Substitutions in a minibinder against a Bacillota histidine kinase

The target is a histidine kinase from Bacillota, possibly a single domain of it, with this sequence: MKLTIHESNDQDELEIIVKCKEMNEEVIKVLTSIRSLERKVLGTLDGKIHLLLPSDIFYFESVDKKNFAYTKQSVYEVSLRLYQIEELFGDGNFFRATKATILNLDKIKTITPRLGGRVEVTLDNGENMIVSRQYVSGLKEKIGF

The starting design is this 63-residue minibinder: QDFDLDFDENDPEERDRAKAEAVELFLAAGPSESQAFKFKRLLERNNFKAAVNFFREFREARQ

Predicted structure:
Amino acid sequence: MKLTIHESNDQDELEIIVKCKEMNEEVIKVLTSIRSLERKVLGTLDGKIHLLLPSDIFYFESVDKKNFAYTKQSVYEVSLRLYQIEELFGDGNFFRATKATILNLDKIKTITPRLGGRVEVTLDNGENMIVSRQYVSGLKEKIGF
Amino acid sequence: QDFDLDFDENDPEERDRAKAEAVELFLAAGPSESQAFKFKRLLERNNFKAAVNFFREFREARQ
Repeated sequence: MKLTIHESNDQDELEIIVKCKEMNEEVIKVLTSIRSLERKVLGTLDGKIHLLLPSDIFYFESVDKKNFAYTKQSVYEVSLRLYQIEELFGDGNFFRATKATILNLDKIKTITPRLGGRVEVTLDNGENMIVSRQYVSGLKEKIGF
Repeated sequence: QDFDLDFDENDPEERDRAKAEAVELFLAAGPSESQAFKFKRLLERNNFKAAVNFFREFREARQ
């Protein structure tokens, strides 16, 4: 993949041009990743719909068949199911850590091996989260440890 | 006046009492429903360090 950057005082907005021979699966993954940077997450709190920036979300959790997005100060109910969150944001920074949780990898501060092939991560807000054995190899590949 | 959790980690009954007391104390301080939900989730996961930090930050933000 070739990356070219042009800076100009005449450029009023960010412009991304994808040049390709055909619209194959590699190109679609690139476009999806770019679109996910702009995508806000709809969350409900106190009967109001909030537009959440993905960069503010530490993790998603499924609790009692409901799904929640956790920010530093608040928890929002989301209508998206965990598999949908993976489809929309999985090429970005969000990673399925257990059957019930999806972590924002940008919020990981430390990683500690645990018994049973599990890994414990500490997030920037001081929370600890377990990565289940079945997801650890994917985490290693994505972060490179 | 810093909030903390003090219990025997090897005594489940003392642990559960400490959690319940912490929840009562936090609720009395007037958190939003979202903040109360998060505090309870942190305690349910036994993430006591994060729960203590969350409570302390809550108090600081209100000062």

All structures and binding outcomes here are computed predictions, not experimental measurements.

Round 1 makes F37R and R41F in the binder's second helix. F37 lies against the target's F68 and V75, while R41 forms a salt bridge with the target's E61 and touches its V63. With these substitutions, predicted binding drops sharply, and the variant cannot be placed reliably on the target. The pair puts a charge on a hydrophobic patch and takes one away from an acidic partner, so either could be responsible. We keep the starting design.

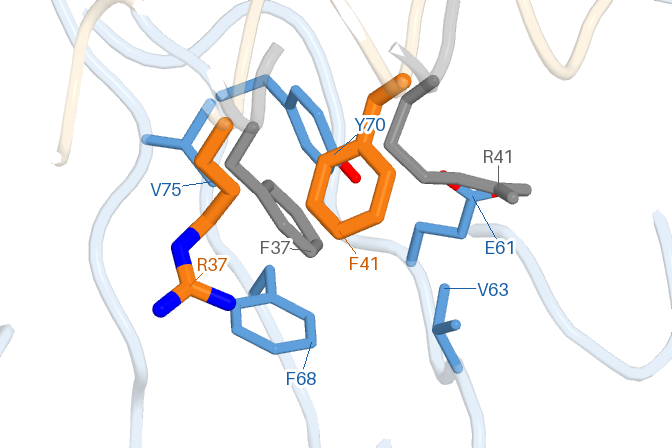
R41F and F37R near the target's E61, V63, F68, Y70 and V75, with old side chains gray, new ones orange and target residues blue. Only one of the repeated predictions is pictured each time, with dashes for its possible hydrogen bonds; the text follows the consensus of the predictions, so the two can differ.

Round 2 combines K38Y in helix 2 with E57A in helix 3. K38 lies along the target's Y70 and V75, hydrogen-bonds to the backbone of T71 and K72, and pairs with E127; the binder's E57 only grazes the target's K72. The variant's predicted affinity rises far above that of the starting design. Y38 rests on Y70, V75 and E127 and hydrogen-bonds to E127, while A57 settles against K72 and Q73. The binder also shifts: its Q35 and R41 gain hydrogen bonds to the target's S74 and Y59, and its E33 is no longer close to the target's like-charged D46. A broad ring at 38 and a small side chain at 57 may allow a closer fit, though I can't divide the credit. Both are carried forward.

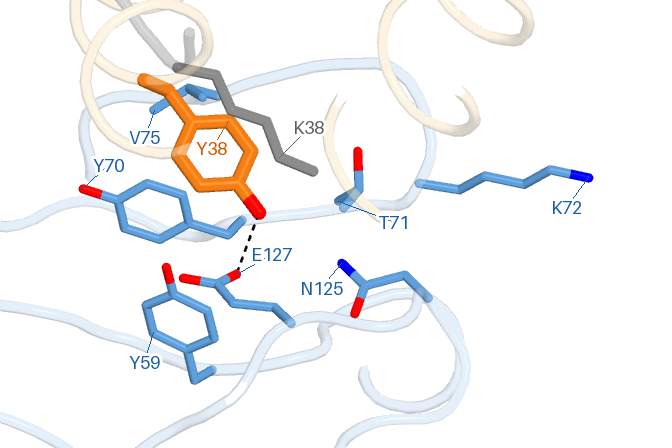
K38Y with the target's Y70, T71, K72, V75 and E127.

Round 3 tries L42I in helix 2, where the leucine leans on the target's E127. This appears to leave predicted affinity much lower than in the best design so far, and no dependable binding mode emerges. Isoleucine is the same size but branches next to the backbone, so shape presumably matters here, although that contact hardly explains so large a loss. L42 stays.

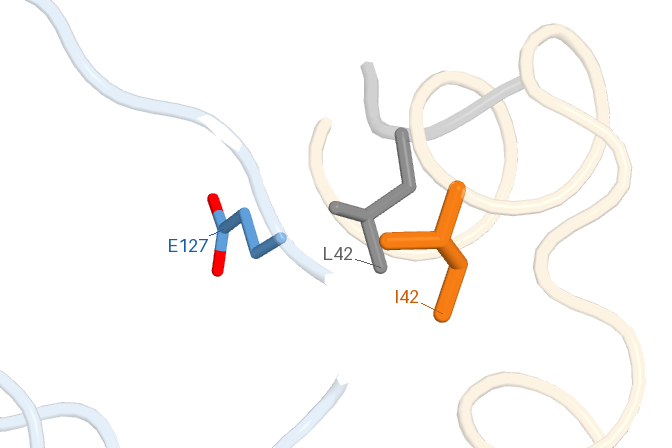
L42I beside the target's E127.

Round 4 makes A50S and F54Y in helix 3. A50 sits against the target's N125, G126 and E127, and F54 against its Q73 and S74. In the model, this variant engages the target far less strongly than the best design so far, and its position is uncertain. Each substitution adds a hydroxyl, which is costly to bury without a hydrogen-bond partner. That could be the trouble at either site, and neither is kept.

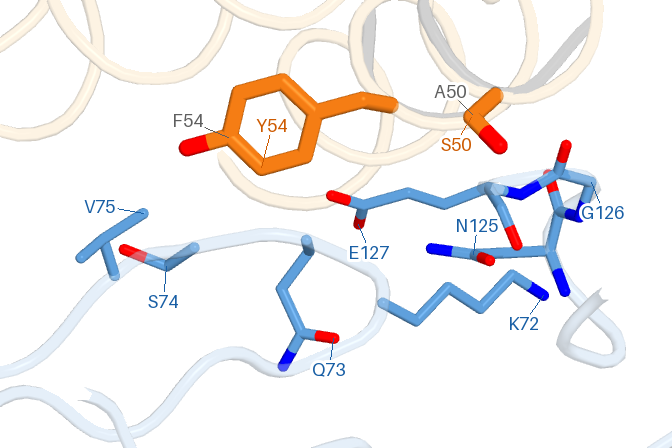
A50S and F54Y laid onto the earlier design's pose, with the target's Q73, S74 and N125 to E127.

Round 5 makes Q35E in helix 2, where the glutamine hydrogen-bonds to the target's S74. Predicted binding goes up by a large margin. E35 retains the hydrogen bond and now also fits against S74 and V75. Elsewhere, the binder's F54 reaches the target's V75, and its R62 gains a hydrogen bond to S74. A carboxylate is a strong acceptor, and with the same reach as the amide it may anchor this target loop better. Q35E joins the best design so far.

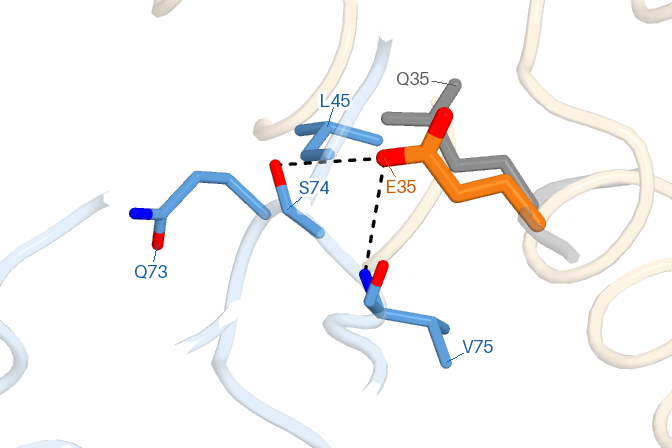
Q35E with the target's L45, Q73, S74 and V75.

Round 6 pairs E35N with A57G, changing the binder's glutamate at the target's S74 and V75 and its alanine at K72 and Q73. The variant's computed affinity sinks far below that of the best design so far, with no trustworthy model of the complex. Asparagine is shorter than glutamate and uncharged, while glycine gives up the methyl contact and tends to loosen a helix. Either might account for the loss, and both are dropped.

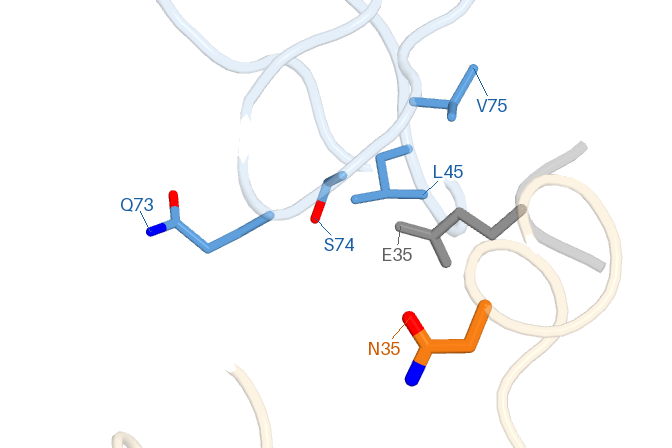
E35N with the target's L45, Q73, S74 and V75.

Round 7 tries R62K at the end of helix 3, where the arginine hydrogen-bonds to the target's S74. It would seem that this leaves affinity much lower, going by the prediction. K62 makes no lasting contact with the target. Since the positive charge is preserved, what counts is probably the arginine's longer reach or the hydrogen-bonding geometry of its guanidinium group. R62 stays.

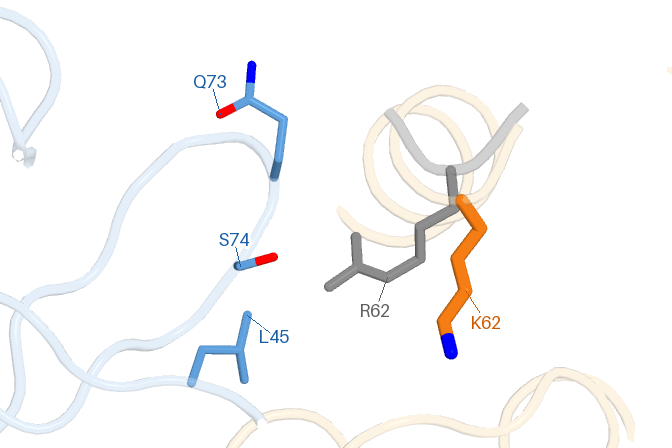
R62K with the target's L45, Q73 and S74.

Round 8 makes F58W in helix 3, at a phenylalanine that just brushes the target's Q73. The variant is predicted to engage the target about as strongly as the best design so far. The larger ring does lie against Q73, but extra contact with a polar side chain at the rim apparently earns little. We keep F58.

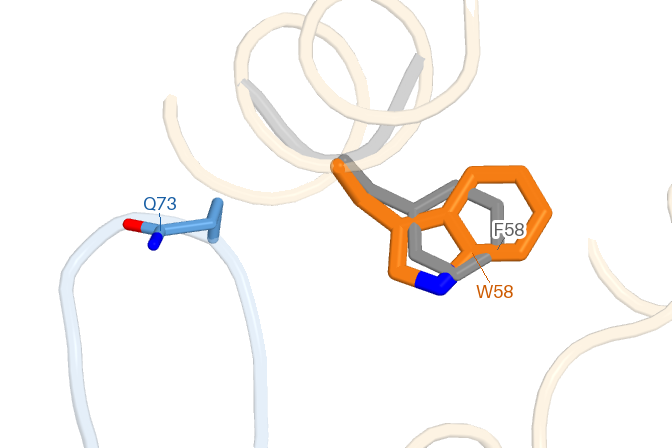
F58W beside the target's Q73.

Round 9 tries K49L in helix 3, where the lysine sits near another positive charge, the target's K109. With this substitution, predicted binding stays essentially put. L49 removes the like-charge pairing and touches the target's G126. Exposed lysines can swing apart and are screened by water, so there may have been little repulsion to relieve. The substitution is not carried forward.

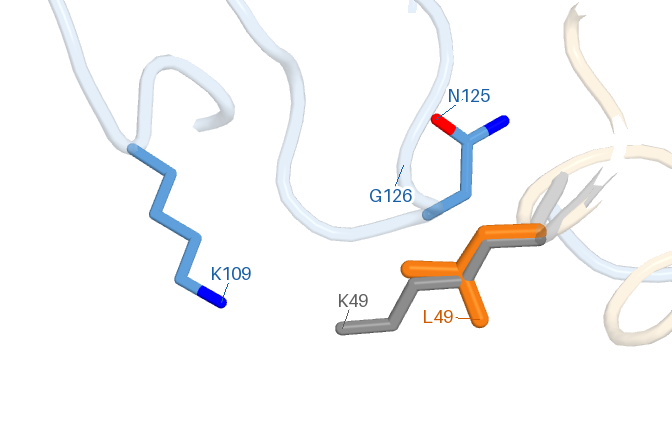
K49L with the target's K109, N125 and G126.

Round 10 combines A50E and A57S in helix 3. The first alanine touches the target's G126 and E127, the second its K72 and Q73. The variant's predicted affinity falls far below that of the best design so far, and the binder finds no well-defined position. I suspect E50, which would bring bulk and negative charge up against E127, but the hydroxyl of S57 could also contribute. Both alanines stay.

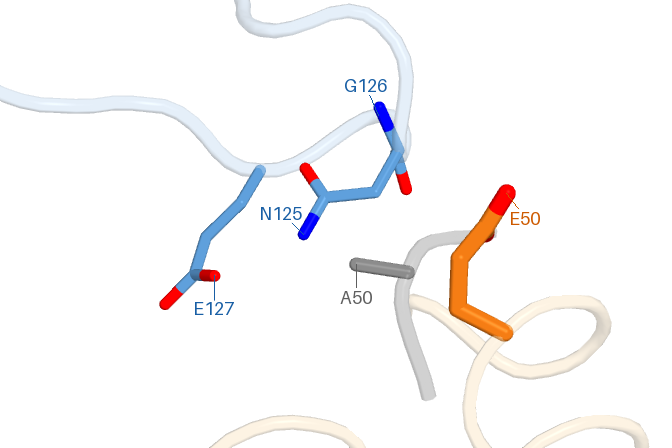
A50E with the target's N125, G126 and E127.

Round 11 makes Y38A together with F58W. Y38 spans the target's Y70, V75 and E127 and hydrogen-bonds to the last, whereas F58 only skims its Q73. The pair appears to leave modelled affinity much lower, with no reliable placement of the binder. Because F58W alone made little difference, Y38A is the likely cause: a methyl group can replace neither the ring's surface nor its hydrogen bond. The variant is set aside.

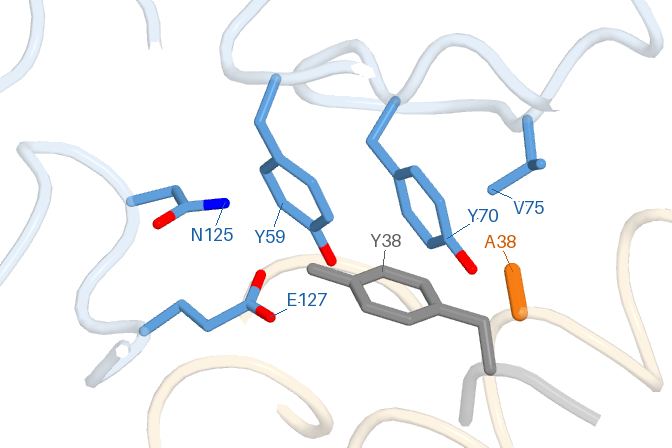
Y38A with the target's Y59, Y70, V75 and E127.

Round 12 makes S34A in helix 2, where the serine lies against the target's F68 and V75. In the prediction, this variant engages the target more strongly than the best design so far. A34 touches the same two residues, so the gain probably comes from taking a hydroxyl off a hydrophobic surface, perhaps helped by alanine's preference for helices. S34A is carried forward.

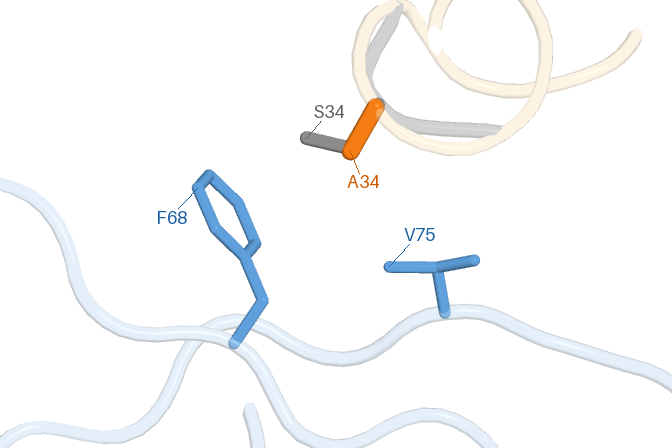
S34A with the target's F68 and V75.

Round 13 tries S32E in the loop leading into helix 2, where the serine makes glancing contact with the target's L45, D46 and V75. Predicted binding goes down steeply, and the model no longer settles on a clear complex. A glutamate here would plausibly crowd the two hydrophobic side chains and repel D46, so even a residue that makes little contact can be restricted in size or charge. S32 stays.

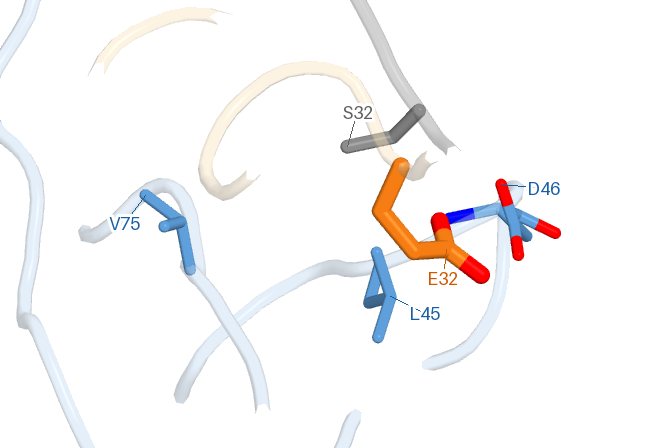
S32E laid onto the earlier design's pose, with the target's L45, D46 and V75.

Round 14 makes R41Q in helix 2. The arginine hydrogen-bonds to the target's Y59 and forms a salt bridge with its E61. The variant's expected affinity sinks below that of the best design so far. Q41 holds no consistent contact with the target, presumably because it has neither the charge to pair with E61 nor the length to reach Y59. We keep R41.

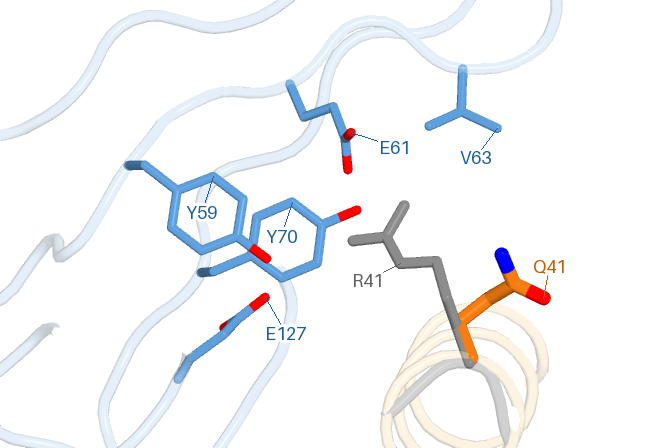
R41Q with the target's Y59, E61, V63, Y70 and E127.

Round 15 tries A50V, at the helix 3 alanine that meets the target's G126 and E127. It would seem that this leaves predicted affinity lower. V50 touches both and N125 as well, but the binder's nearby loop residue N47 loses its contact with the target's E127 and its hydrogen bonds to the side chain and backbone of N128. The bulkier valine probably props the surfaces apart, which would fit the losses in variants carrying serine or glutamate here. A50 stays.

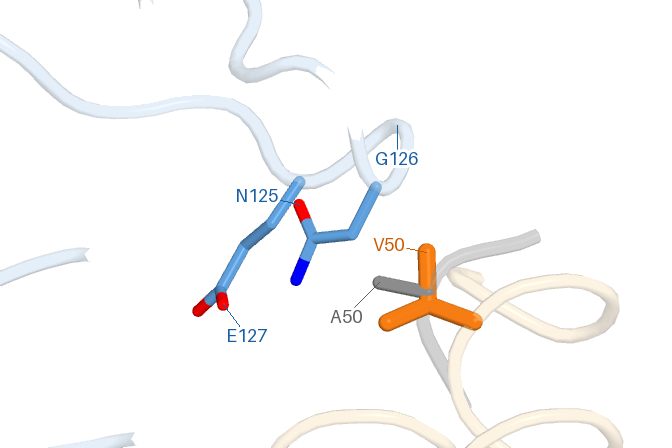
A50V with the target's N125, G126 and E127.

Round 16 combines E35D and A57R. E35 lies against the target's S74 and V75, hydrogen-bonding to S74 and to the backbone of V75, while A57 touches the target's K72 and Q73. The variant is modelled as engaging the target less strongly than the best design so far. D35 retains only the backbone hydrogen bond, and R57 keeps the alanine's contacts but brings a positive charge close to K72. The binder's F54 also loses the target's V75, and its K49 is no longer near K109. Shorter reach and charge repulsion are both plausible costs, and neither substitution is kept.

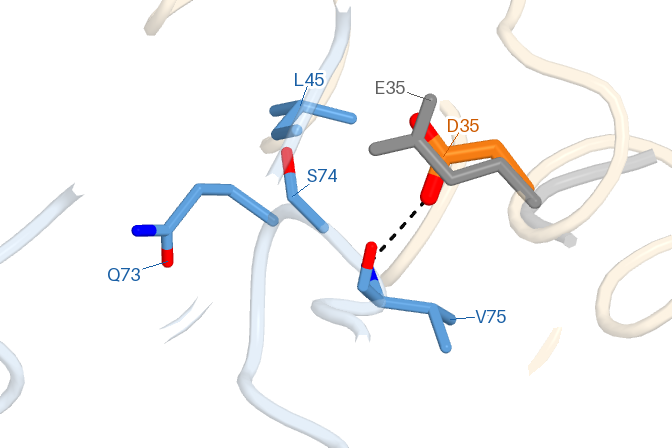
E35D with the target's L45, Q73, S74 and V75.

Round 17 makes Y38I, replacing the tyrosine that covers the target's Y70 and V75 and hydrogen-bonds to its E127. Computed binding goes down a long way, and the binder's placement becomes unreliable. Taken with the alanine variant, this suggests that hydrophobicity alone is not enough and that the site favors the flat ring, its hydroxyl or both. Y38 stays.

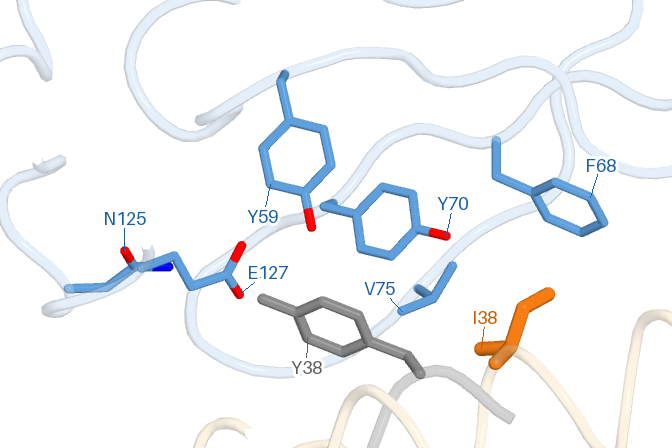
Y38I with the target's Y59, F68, Y70, V75 and E127.

Round 18 pairs R41F with L42K in helix 2. R41 bonds to the target's Y59 and E61, and L42 rests on its E127. The variant's predicted affinity drops far below that of the best design so far, again without a convincing complex. Phenylalanine cannot form the salt bridge, and whatever attraction lysine might offer E127 does not rescue the pair. The separate losses with R41Q and L42I suggest both positions are sensitive, and neither substitution is kept.

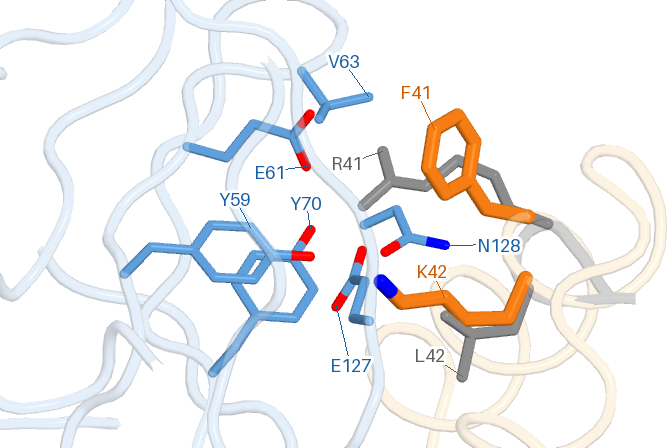
R41F and L42K laid onto the earlier design's pose, with the target's Y59, E61, V63, Y70, E127 and N128.

The best design overall comes from round 12 and carries S34A, Q35E, K38Y and E57A. It is predicted to bind far better than the starting design, and its interface is modelled with confidence. Its sequence is: QDFDLDFDENDPEERDRAKAEAVELFLAAGPSEAEAFYFKRLLERNNFKAAVNFFRAFREARQ

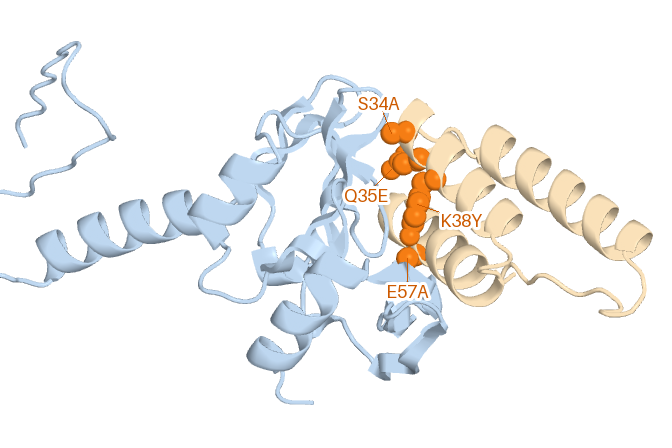
The final complex, with the target pale blue, the binder pale orange and side chains that differ from the start as orange spheres.

For this target, the predictions favor a binder that covers the patch formed by F68, Y70 and V75 and makes polar contacts around it. On helix 2, that means alanine at 34 against the patch and tyrosine at 38 reaching across to the target's E127, with leucine beside it at 42. They favor long, charged side chains at three binder positions: glutamate at 35 and arginine at 62 for the target's S74, and arginine at 41 for its Y59 and E61.

On helix 3, they favor alanine at 50, which seems to let the binder's N47 reach the target's N128. Alanine at 57 and phenylalanine at 54 sit against the target's K72 to V75 stretch, though neither was changed alone. Binder positions 49 and 58 tolerate the substitutions tried, without predicted gain. The things to avoid are extra bulk at 50, glutamate at 32 near the target's D46, loss of the tyrosine at 38, and shorter side chains at the polar anchors. Even swaps as conservative as L42I and R62K carry a large predicted cost.